Student: The target is an EF-Tu-like domain-containing protein from Nocardia: MTEVNFTVTDVFDIQTRDGLLVAGQLVSGEITAGDVLRNATTGKPVTVLGVEFHSSREPGRFTLIIDRRDHAHIQVGQHLEGPR

The starting antibody Fv, numbered sequentially along each chain, is: VH: QVQLQESGAGLVKPSETLSLTCGVAGGSISGFDWSWIRQPPGKGLEWIGEIFADGDTHYNPSLKSRVTISVDTSKSQFSLKLSSVTAADTAVYYCARVLFLSESLVIFVYWGQGTLVTVSS VL: DIQMTQSPSILSASVGDRVTITCRASQSTNNPVAWYQQKPGKAPTLVIFDTTSLKSGVPSRFSGTESGTEFTLTISSLQPDDFATYYCQQYYNGVATFGQGTKLEIK

Structure prediction before any mutation:
Amino acid sequence: MTEVNFTVTDVFDIQTRDGLLVAGQLVSGEITAGDVLRNATTGKPVTVLGVEFHSSREPGRFTLIIDRRDHAHIQVGQHLEGPR
Amino acid sequence: QVQLQESGAGLVKPSETLSLTCGVAGGSISGFDWSWIRQPPGKGLEWIGEIFADGDTHYNPSLKSRVTISVDTSKSQFSLKLSSVTAADTAVYYCARVLFLSESLVIFVYWGQGTLVTVSS
Amino acid sequence: DIQMTQSPSILSASVGDRVTITCRASQSTNNPVAWYQQKPGKAPTLVIFDTTSLKSGVPSRFSGTESGTEFTLTISSLQPDDFATYYCQQYYNGVATFGQGTKLEIK
Repeated sequence: MTEVNFTVTDVFDIQTRDGLLVAGQLVSGEITAGDVLRNATTGKPVTVLGVEFHSSREPGRFTLIIDRRDHAHIQVGQHLEGPR
Repeated sequence: QVQLQESGAGLVKPSETLSLTCGVAGGSISGFDWSWIRQPPGKGLEWIGEIFADGDTHYNPSLKSRVTISVDTSKSQFSLKLSSVTAADTAVYYCARVLFLSESLVIFVYWGQGTLVTVSS
Repeated sequence: DIQMTQSPSILSASVGDRVTITCRASQSTNNPVAWYQQKPGKAPTLVIFDTTSLKSGVPSRFSGTESGTEFTLTISSLQPDDFATYYCQQYYNGVATFGQGTKLEIK
């Protein structure tokens, strides 16, 4: 089973939605709603609430909905990995 | 943070080709989509086109016959060429990164500072 | 192709006013709209995306709505920093289209 590796390219706070909108590139693995990933640098948890968008043109590109409480655990350019 | 900087000649003669480059710093140029947008003095924004990470392009239909957008990954630059210019092509030219947040939610968050190109004899 | 018709072209208002800027799409697409603010000599900056979502750091006095093919940007209590030119933008069928702009200036 291939561990998730996801590179964060953009973070948008969604004031009118239930979560944080996080765009990025899935390098390996599969992302499923409910997954608790971790910041590869800090180990801090990042909870995936859902997949907002998965590009058909660029198959590795995803937009995720992330638990707003994890906003401080994510920065552009960082890698998310897991779950484990 | 991604940083974009336009460069090129600020004066172009009528009938010649306008040529600009956009340097990309603070992030990778590969794997992303890039755009050119212009603004004639005192007027609104006009999208020129975009180049996708796979090298495919979409152009404004009104400019399509005269526009070429390309990427040079070795220099971390992408470029605009606009042929057969007239005074109507005088504008501030911006480069930008295209952000596809969904198939229909497409926005421009990262912009260069803009460079004025004047078309004059 | 979509045309985005913005109105008014110029809006004169005072600090504290409630102002509304309208953008109409030439046909129904079900696609969202983004709103940008531009100050003289600067690149545009994103204010609202996905029609109603405020970009982080944008004051809550800004809001966006839609009804059919009409989209609005509202500033509930205008502040000095809000005097600028505003553009709507939609992406449809591979083409990004901006409205003509609305200059919001001091009355």

Where do they meet?

Tutor: The target's strands present hydrophobic Phe12, Leu21 and Phe53 alongside Asp10, Arg61 and Thr63. Its loops add Ile14, Arg17, Arg57 and Glu58. All structures and outcomes here are computed predictions, with no binding measured.

Student: Round one is heavy-chain Ser102Ile/light-chain Asp50Glu. The serine rests against target Phe53, and the aspartate pairs with target Arg17. What happens?

Tutor: Predicted binding is about unchanged, so the start remains the running best. The isoleucine contacts target Glu52 instead, while the glutamate preserves the charge and the salt bridge.

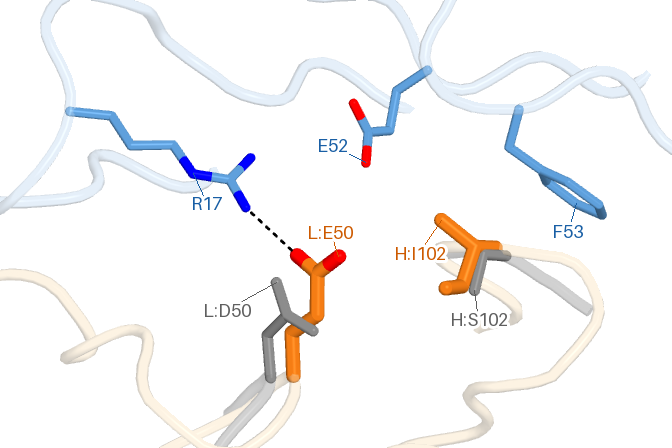
Heavy-chain Ser102Ile/light-chain Asp50Glu, with old side chains gray, new ones orange, and target Arg17, Glu52 and Phe53 blue. These views use one predicted model apiece and draw its polar contacts as dashes; the text counts only contacts that most of the models share.

Student: And heavy-chain Phe100Leu/light-chain Ser53Gly? The phenylalanine grazes target Phe53, Arg61 and Thr63; the serine hydrogen-bonds to target Thr16.

Tutor: The calculation has no real preference, and neither is kept. Leucine settles against target Phe53 and Arg57, while glycine loses the hydrogen bond, so gains and losses may cancel.

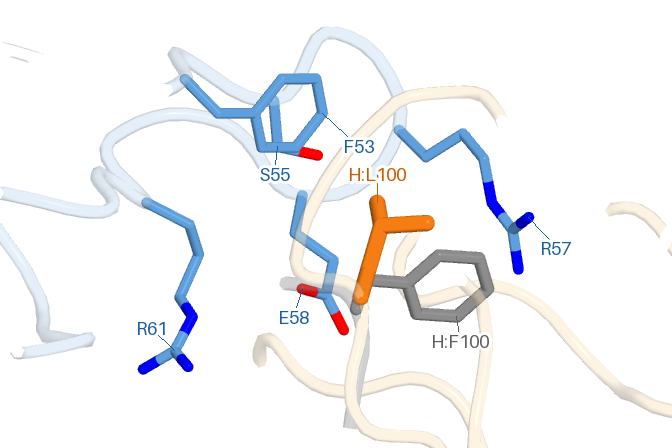
Heavy-chain Phe100Leu near target Phe53, Arg57 and Arg61.

Student: What about heavy-chain Gly31Glu/Ser102Phe? The glycine brushes target Glu58 and Arg61, and the serine meets target Phe53.

Tutor: Predicted affinity stays about level, and the start stands. Phenylalanine reaches target Arg17, Leu21 and Glu52, but the glutamate makes little contact. Heavy-chain Asp33 loses its salt bridge to target Arg61, perhaps offsetting the added packing.

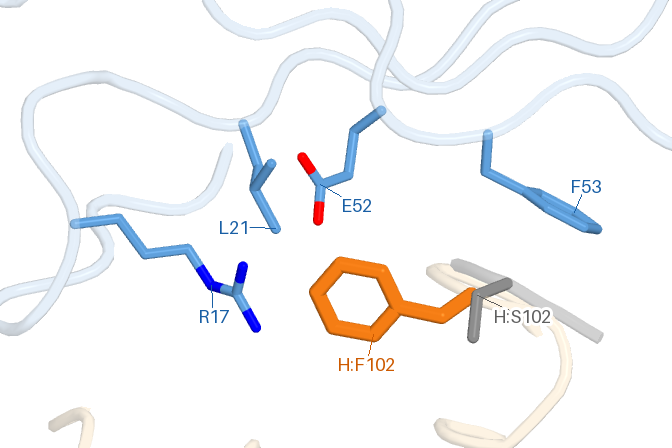
Heavy-chain Ser102Phe with target Arg17, Leu21, Glu52 and Phe53.

Student: Heavy-chain Ser102Glu/light-chain Ser56Lys changes that serine again, plus one with no steady target contact. How does it fare?

Tutor: Predicted affinity falls sharply. No reliable bound arrangement emerges, so contacts cannot explain why.

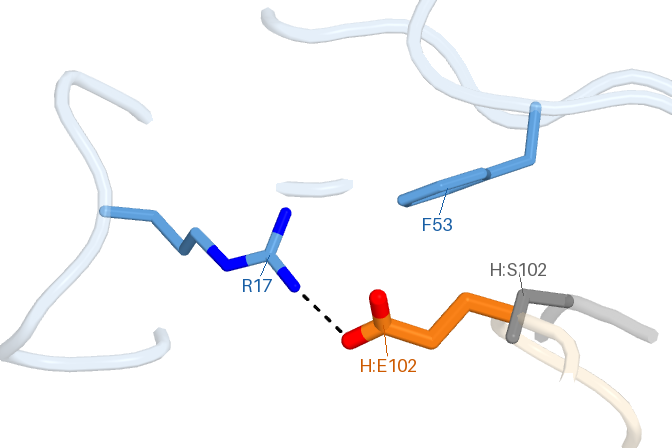
Heavy-chain Ser102Glu with target Arg17 and Phe53.

Student: What of heavy-chain Glu103Tyr/light-chain Phe49Trp? The originals lie against target Phe53 and Phe12, respectively.

Tutor: The pair is strongly disfavored by the calculation. The antibody's placement is uncertain, so crowding by the larger rings is only a guess.

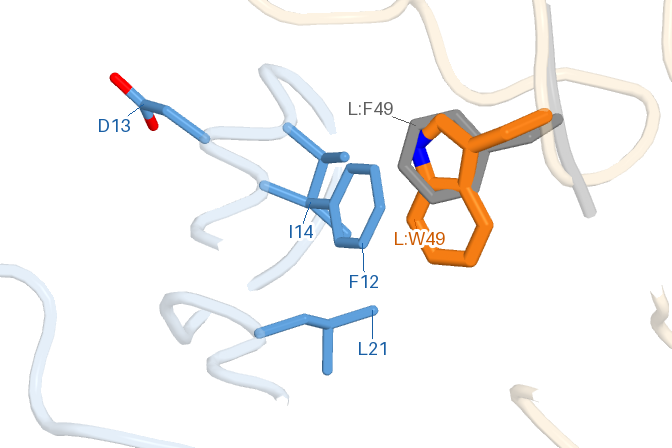
Light-chain Phe49Trp with target Phe12, Ile14 and Leu21.

Student: And heavy-chain Glu103Trp/light-chain Ser53Gln, at the contacts with target Phe53 and Thr16?

Tutor: Predicted binding is reduced, again without a trustworthy structure. Both aromatic replacements at heavy-chain 103 accompany losses, though neither appears alone.

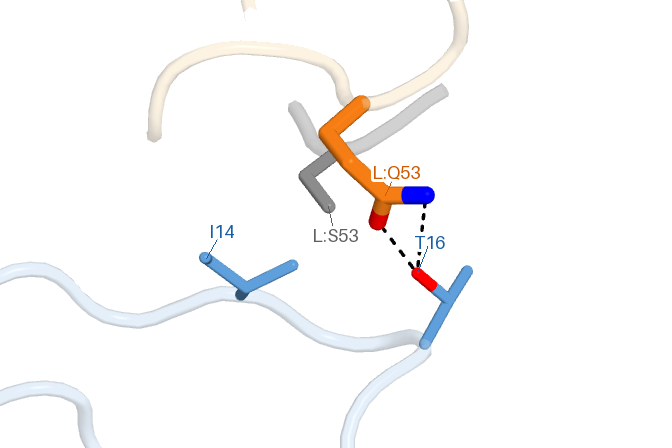
Light-chain Ser53Gln with target Ile14 and Thr16.

Student: In heavy-chain Arg97Lys/Leu101Val, the arginine pairs with target Asp10. The leucine touches target Phe12 and Leu21 and makes a backbone hydrogen bond with Thr63. What follows?

Tutor: The modelled interaction gets much weaker, with no dependable geometry. Both new side chains are shorter and may fail to reach their partners, but their effects cannot be separated.

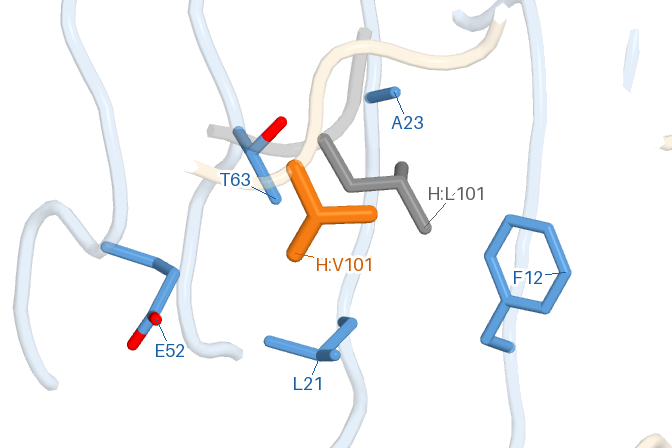
Heavy-chain Leu101Val with target Phe12, Leu21 and Thr63.

Student: What about heavy-chain Asp33Thr/Asp56Ser? The first aspartate pairs with target Arg61 but sits near target Glu58; the second pairs with target Arg57.

Tutor: Predicted affinity rises greatly, making this the running best. Threonine hydrogen-bonds to target Glu58, including through backbone, while serine only skims Arg57. Heavy-chain Ala53 and Asp54 gain backbone-to-backbone hydrogen bonds with that arginine. Removing repulsion near target Glu58 plausibly lets the loops fit together, although neither replacement can be credited separately.

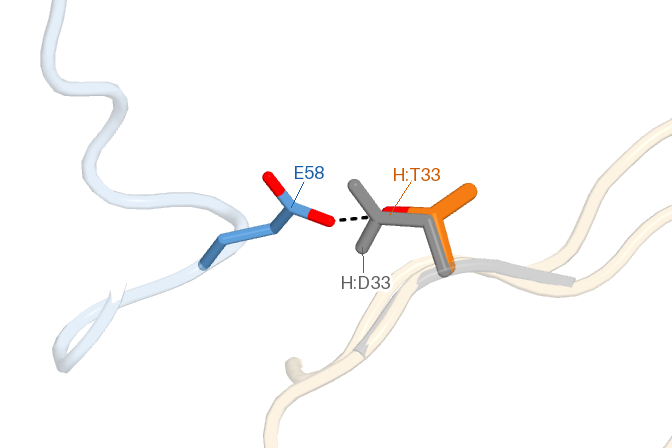
Heavy-chain Asp33Thr beside target Glu58, with the old binder overlaid on the new pose.

Student: And heavy-chain Ile107Leu alone, where isoleucine leans on target Phe12?

Tutor: Predicted binding is improved, and the leucine is carried forward. It touches the same ring, so its different branching may simply fit better.

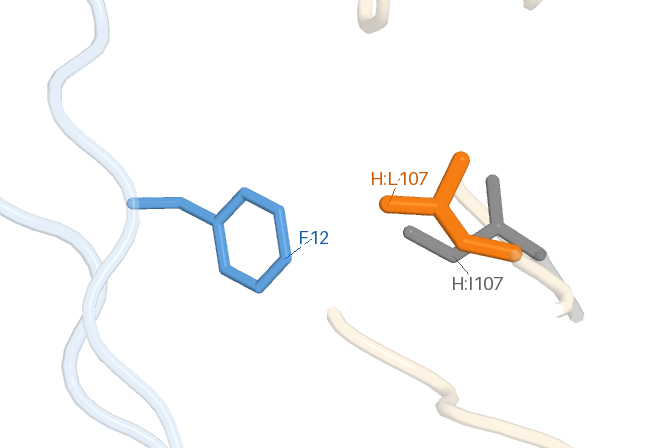
Heavy-chain Ile107Leu beside target Phe12.

Student: Heavy-chain Phe52Trp changes a ring lying against target Arg57. What does that do?

Tutor: Predicted affinity falls. Tryptophan still meets the arginine, but heavy-chain Asp54 and His58 lose their hydrogen bonds to it. The larger ring may displace the arginine, which now pairs with heavy-chain Glu103.

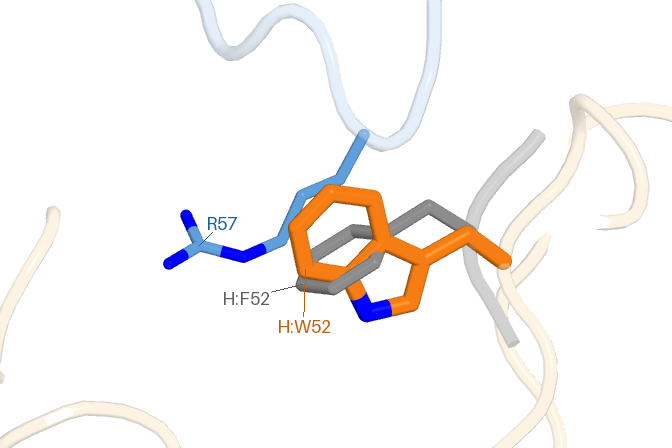
Heavy-chain Phe52Trp beside target Arg57.

Student: How about heavy-chain Thr33Gln, replacing the hydrogen-bond partner of target Glu58?

Tutor: The calculation strongly disfavors it. Glutamine touches Glu58 without those bonds, and the backbone bonds to target Arg57 disappear too. Being uncharged is apparently insufficient here; threonine's compact shape and hydroxyl probably matter.

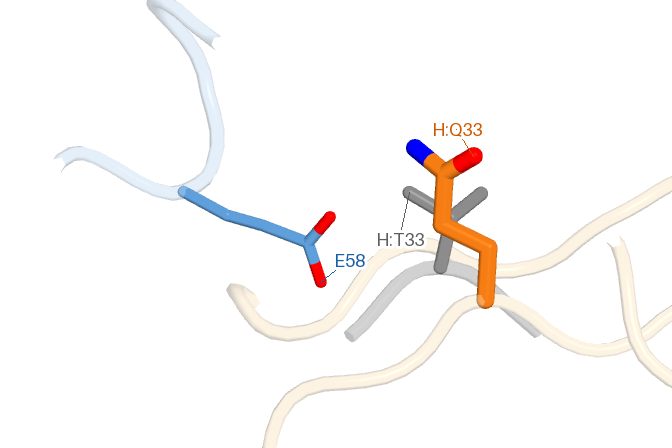
Heavy-chain Thr33Gln beside target Glu58.

Student: Next is heavy-chain His58Asn/light-chain Phe49Ile. The histidine hydrogen-bonds to target Arg57, and the framework phenylalanine contacts target Phe12 and Ile14. What is the result?

Tutor: The modelled interaction gets stronger, and both join the running best. Each keeps those contacts, while light-chain Asp50 regains its salt bridge with target Arg17 and light-chain Ser53 meets target Ile14. The smaller isoleucine may let the neighboring loop approach, though the asparagine could also contribute.

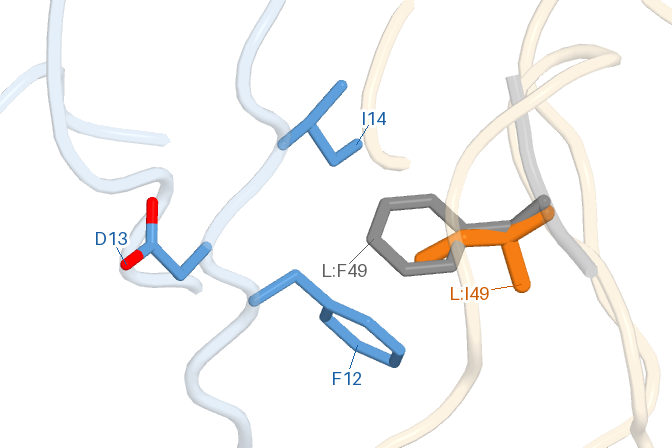
Light-chain Phe49Ile with target Phe12, Asp13 and Ile14.

Student: And heavy-chain Gly31Asn? The glycine now lightly touches target Gln25, Glu58 and Arg61.

Tutor: Predicted binding is essentially unchanged, so glycine stays. Asparagine rests against target Gln25, a contact that seems to add little.

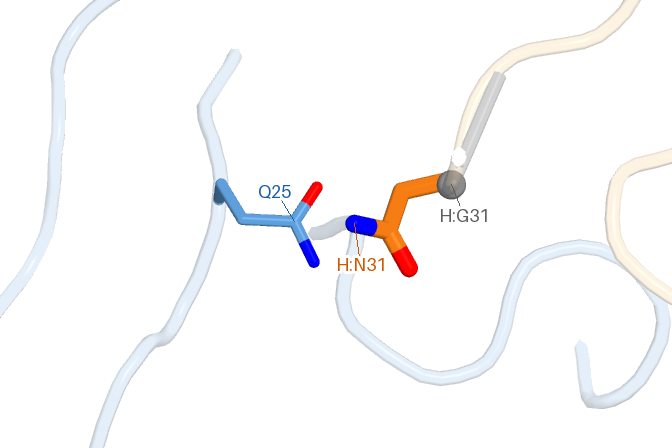
Heavy-chain Gly31Asn beside target Gln25.

Student: What about heavy-chain Phe52Ile/Ser102Phe? The phenylalanine lies against target Arg57; the serine now just grazes target Glu52 and Phe53.

Tutor: Predicted affinity falls steeply. The new phenylalanine reaches target Arg17, Leu21 and Glu52. Isoleucine still touches target Arg57, but the backbone bonds to that arginine vanish. Since Ser102Phe is tolerated in round three, suspicion falls on Phe52Ile, although the backgrounds differ.

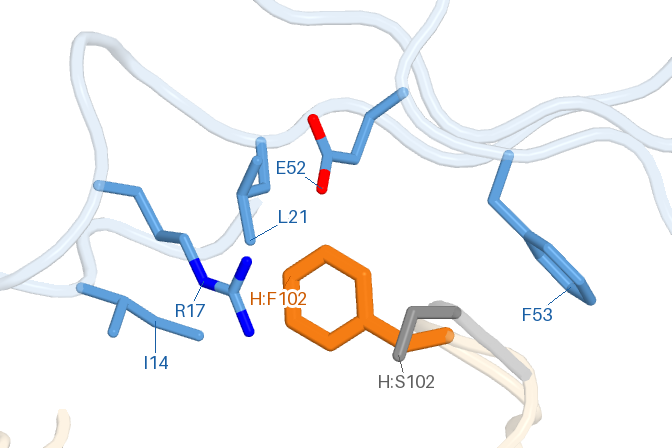
Heavy-chain Ser102Phe among target Ile14, Arg17, Leu21, Glu52 and Phe53.

Student: And heavy-chain Gly31Ala/light-chain Ile49Trp, changing the glycine near target Gln25 and the isoleucine on target Phe12 and Ile14?

Tutor: Predicted binding is greatly reduced. Alanine meets target Gln25, while tryptophan contacts Phe12 and Leu21. Heavy-chain Leu101 loses target Leu21 and Thr63, and heavy-chain Tyr110 loses its hydrogen bond to target Asp10. Tryptophan may crowd out that heavy-chain loop, consistent with round five, though neither round isolates it.

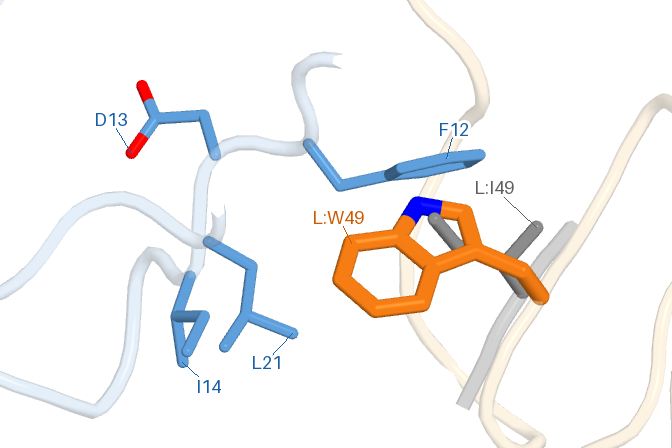
Light-chain Ile49Trp with target Phe12, Ile14 and Leu21.

Student: What of heavy-chain Phe100Arg/light-chain Thr51Ser? The phenylalanine now rests on target Phe53 and makes a backbone hydrogen bond with Thr63; the light-chain threonine has no stable target contact.

Tutor: The modelled interaction gets weaker. Arginine contacts target Glu58 instead, the serine stays uninvolved, and heavy-chain Leu101 loses target Leu21. Lost hydrophobic packing is a likely cause.

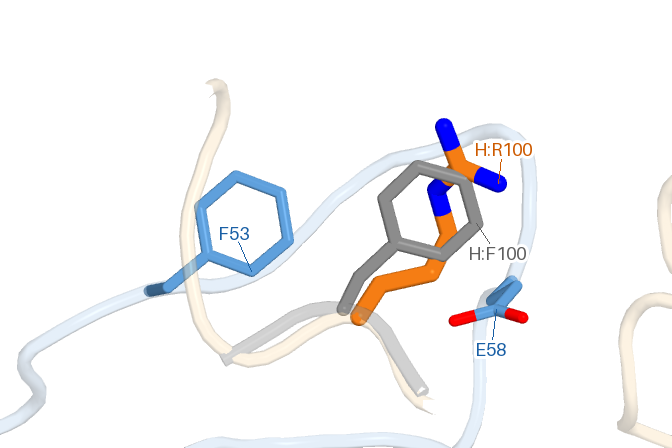
Heavy-chain Phe100Arg with target Phe53 and Glu58.

Student: Which design ranks highest overall?

Tutor: The one combining heavy-chain Asp33Thr/Asp56Ser/His58Asn/Ile107Leu with light-chain Phe49Ile. Its predicted binding is much improved over the start, and its interface is confidently modelled. Its sequence is: VH: QVQLQESGAGLVKPSETLSLTCGVAGGSISGFTWSWIRQPPGKGLEWIGEIFADGSTNYNPSLKSRVTISVDTSKSQFSLKLSSVTAADTAVYYCARVLFLSESLVLFVYWGQGTLVTVSS VL: DIQMTQSPSILSASVGDRVTITCRASQSTNNPVAWYQQKPGKAPTLVIIDTTSLKSGVPSRFSGTESGTEFTLTISSLQPDDFATYYCQQYYNGVATFGQGTKLEIK

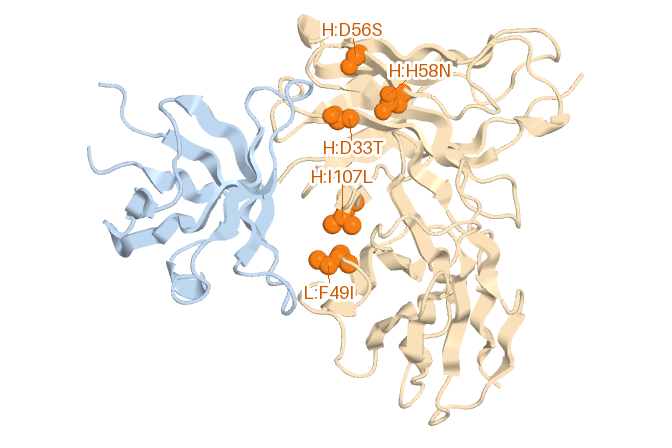
The final complex, with the target pale blue, the binder pale orange and side chains that differ from the start as orange spheres.

Student: So what does this target want from a binder?

Tutor: Around target Phe12, the predictions favor medium-sized aliphatic side chains: heavy-chain Leu99, Leu101 and Leu107, and light-chain Ile49. Hydrophobic heavy-chain Phe100 covers target Phe53. Polar support comes from heavy-chain Tyr110 at target Asp10 and acidic light-chain Asp50 at target Arg17.

At target Arg57 and Glu58, they favor compact, neutral hydrogen-bonding residues, namely heavy-chain Thr33, Ser56 and Asn58, together with heavy-chain Phe52. The backbone bonds from heavy-chain Ala53 and Asp54 look worth preserving, since predicted affinity falls whenever either is lost.

The calculation disfavors glutamine at heavy-chain 33 and tryptophan at heavy-chain 52. Paired replacements argue, less certainly, against tryptophan at light-chain 49 and, in the heavy chain, aspartate at 33, isoleucine at 52, arginine at 100 and aromatics at 103.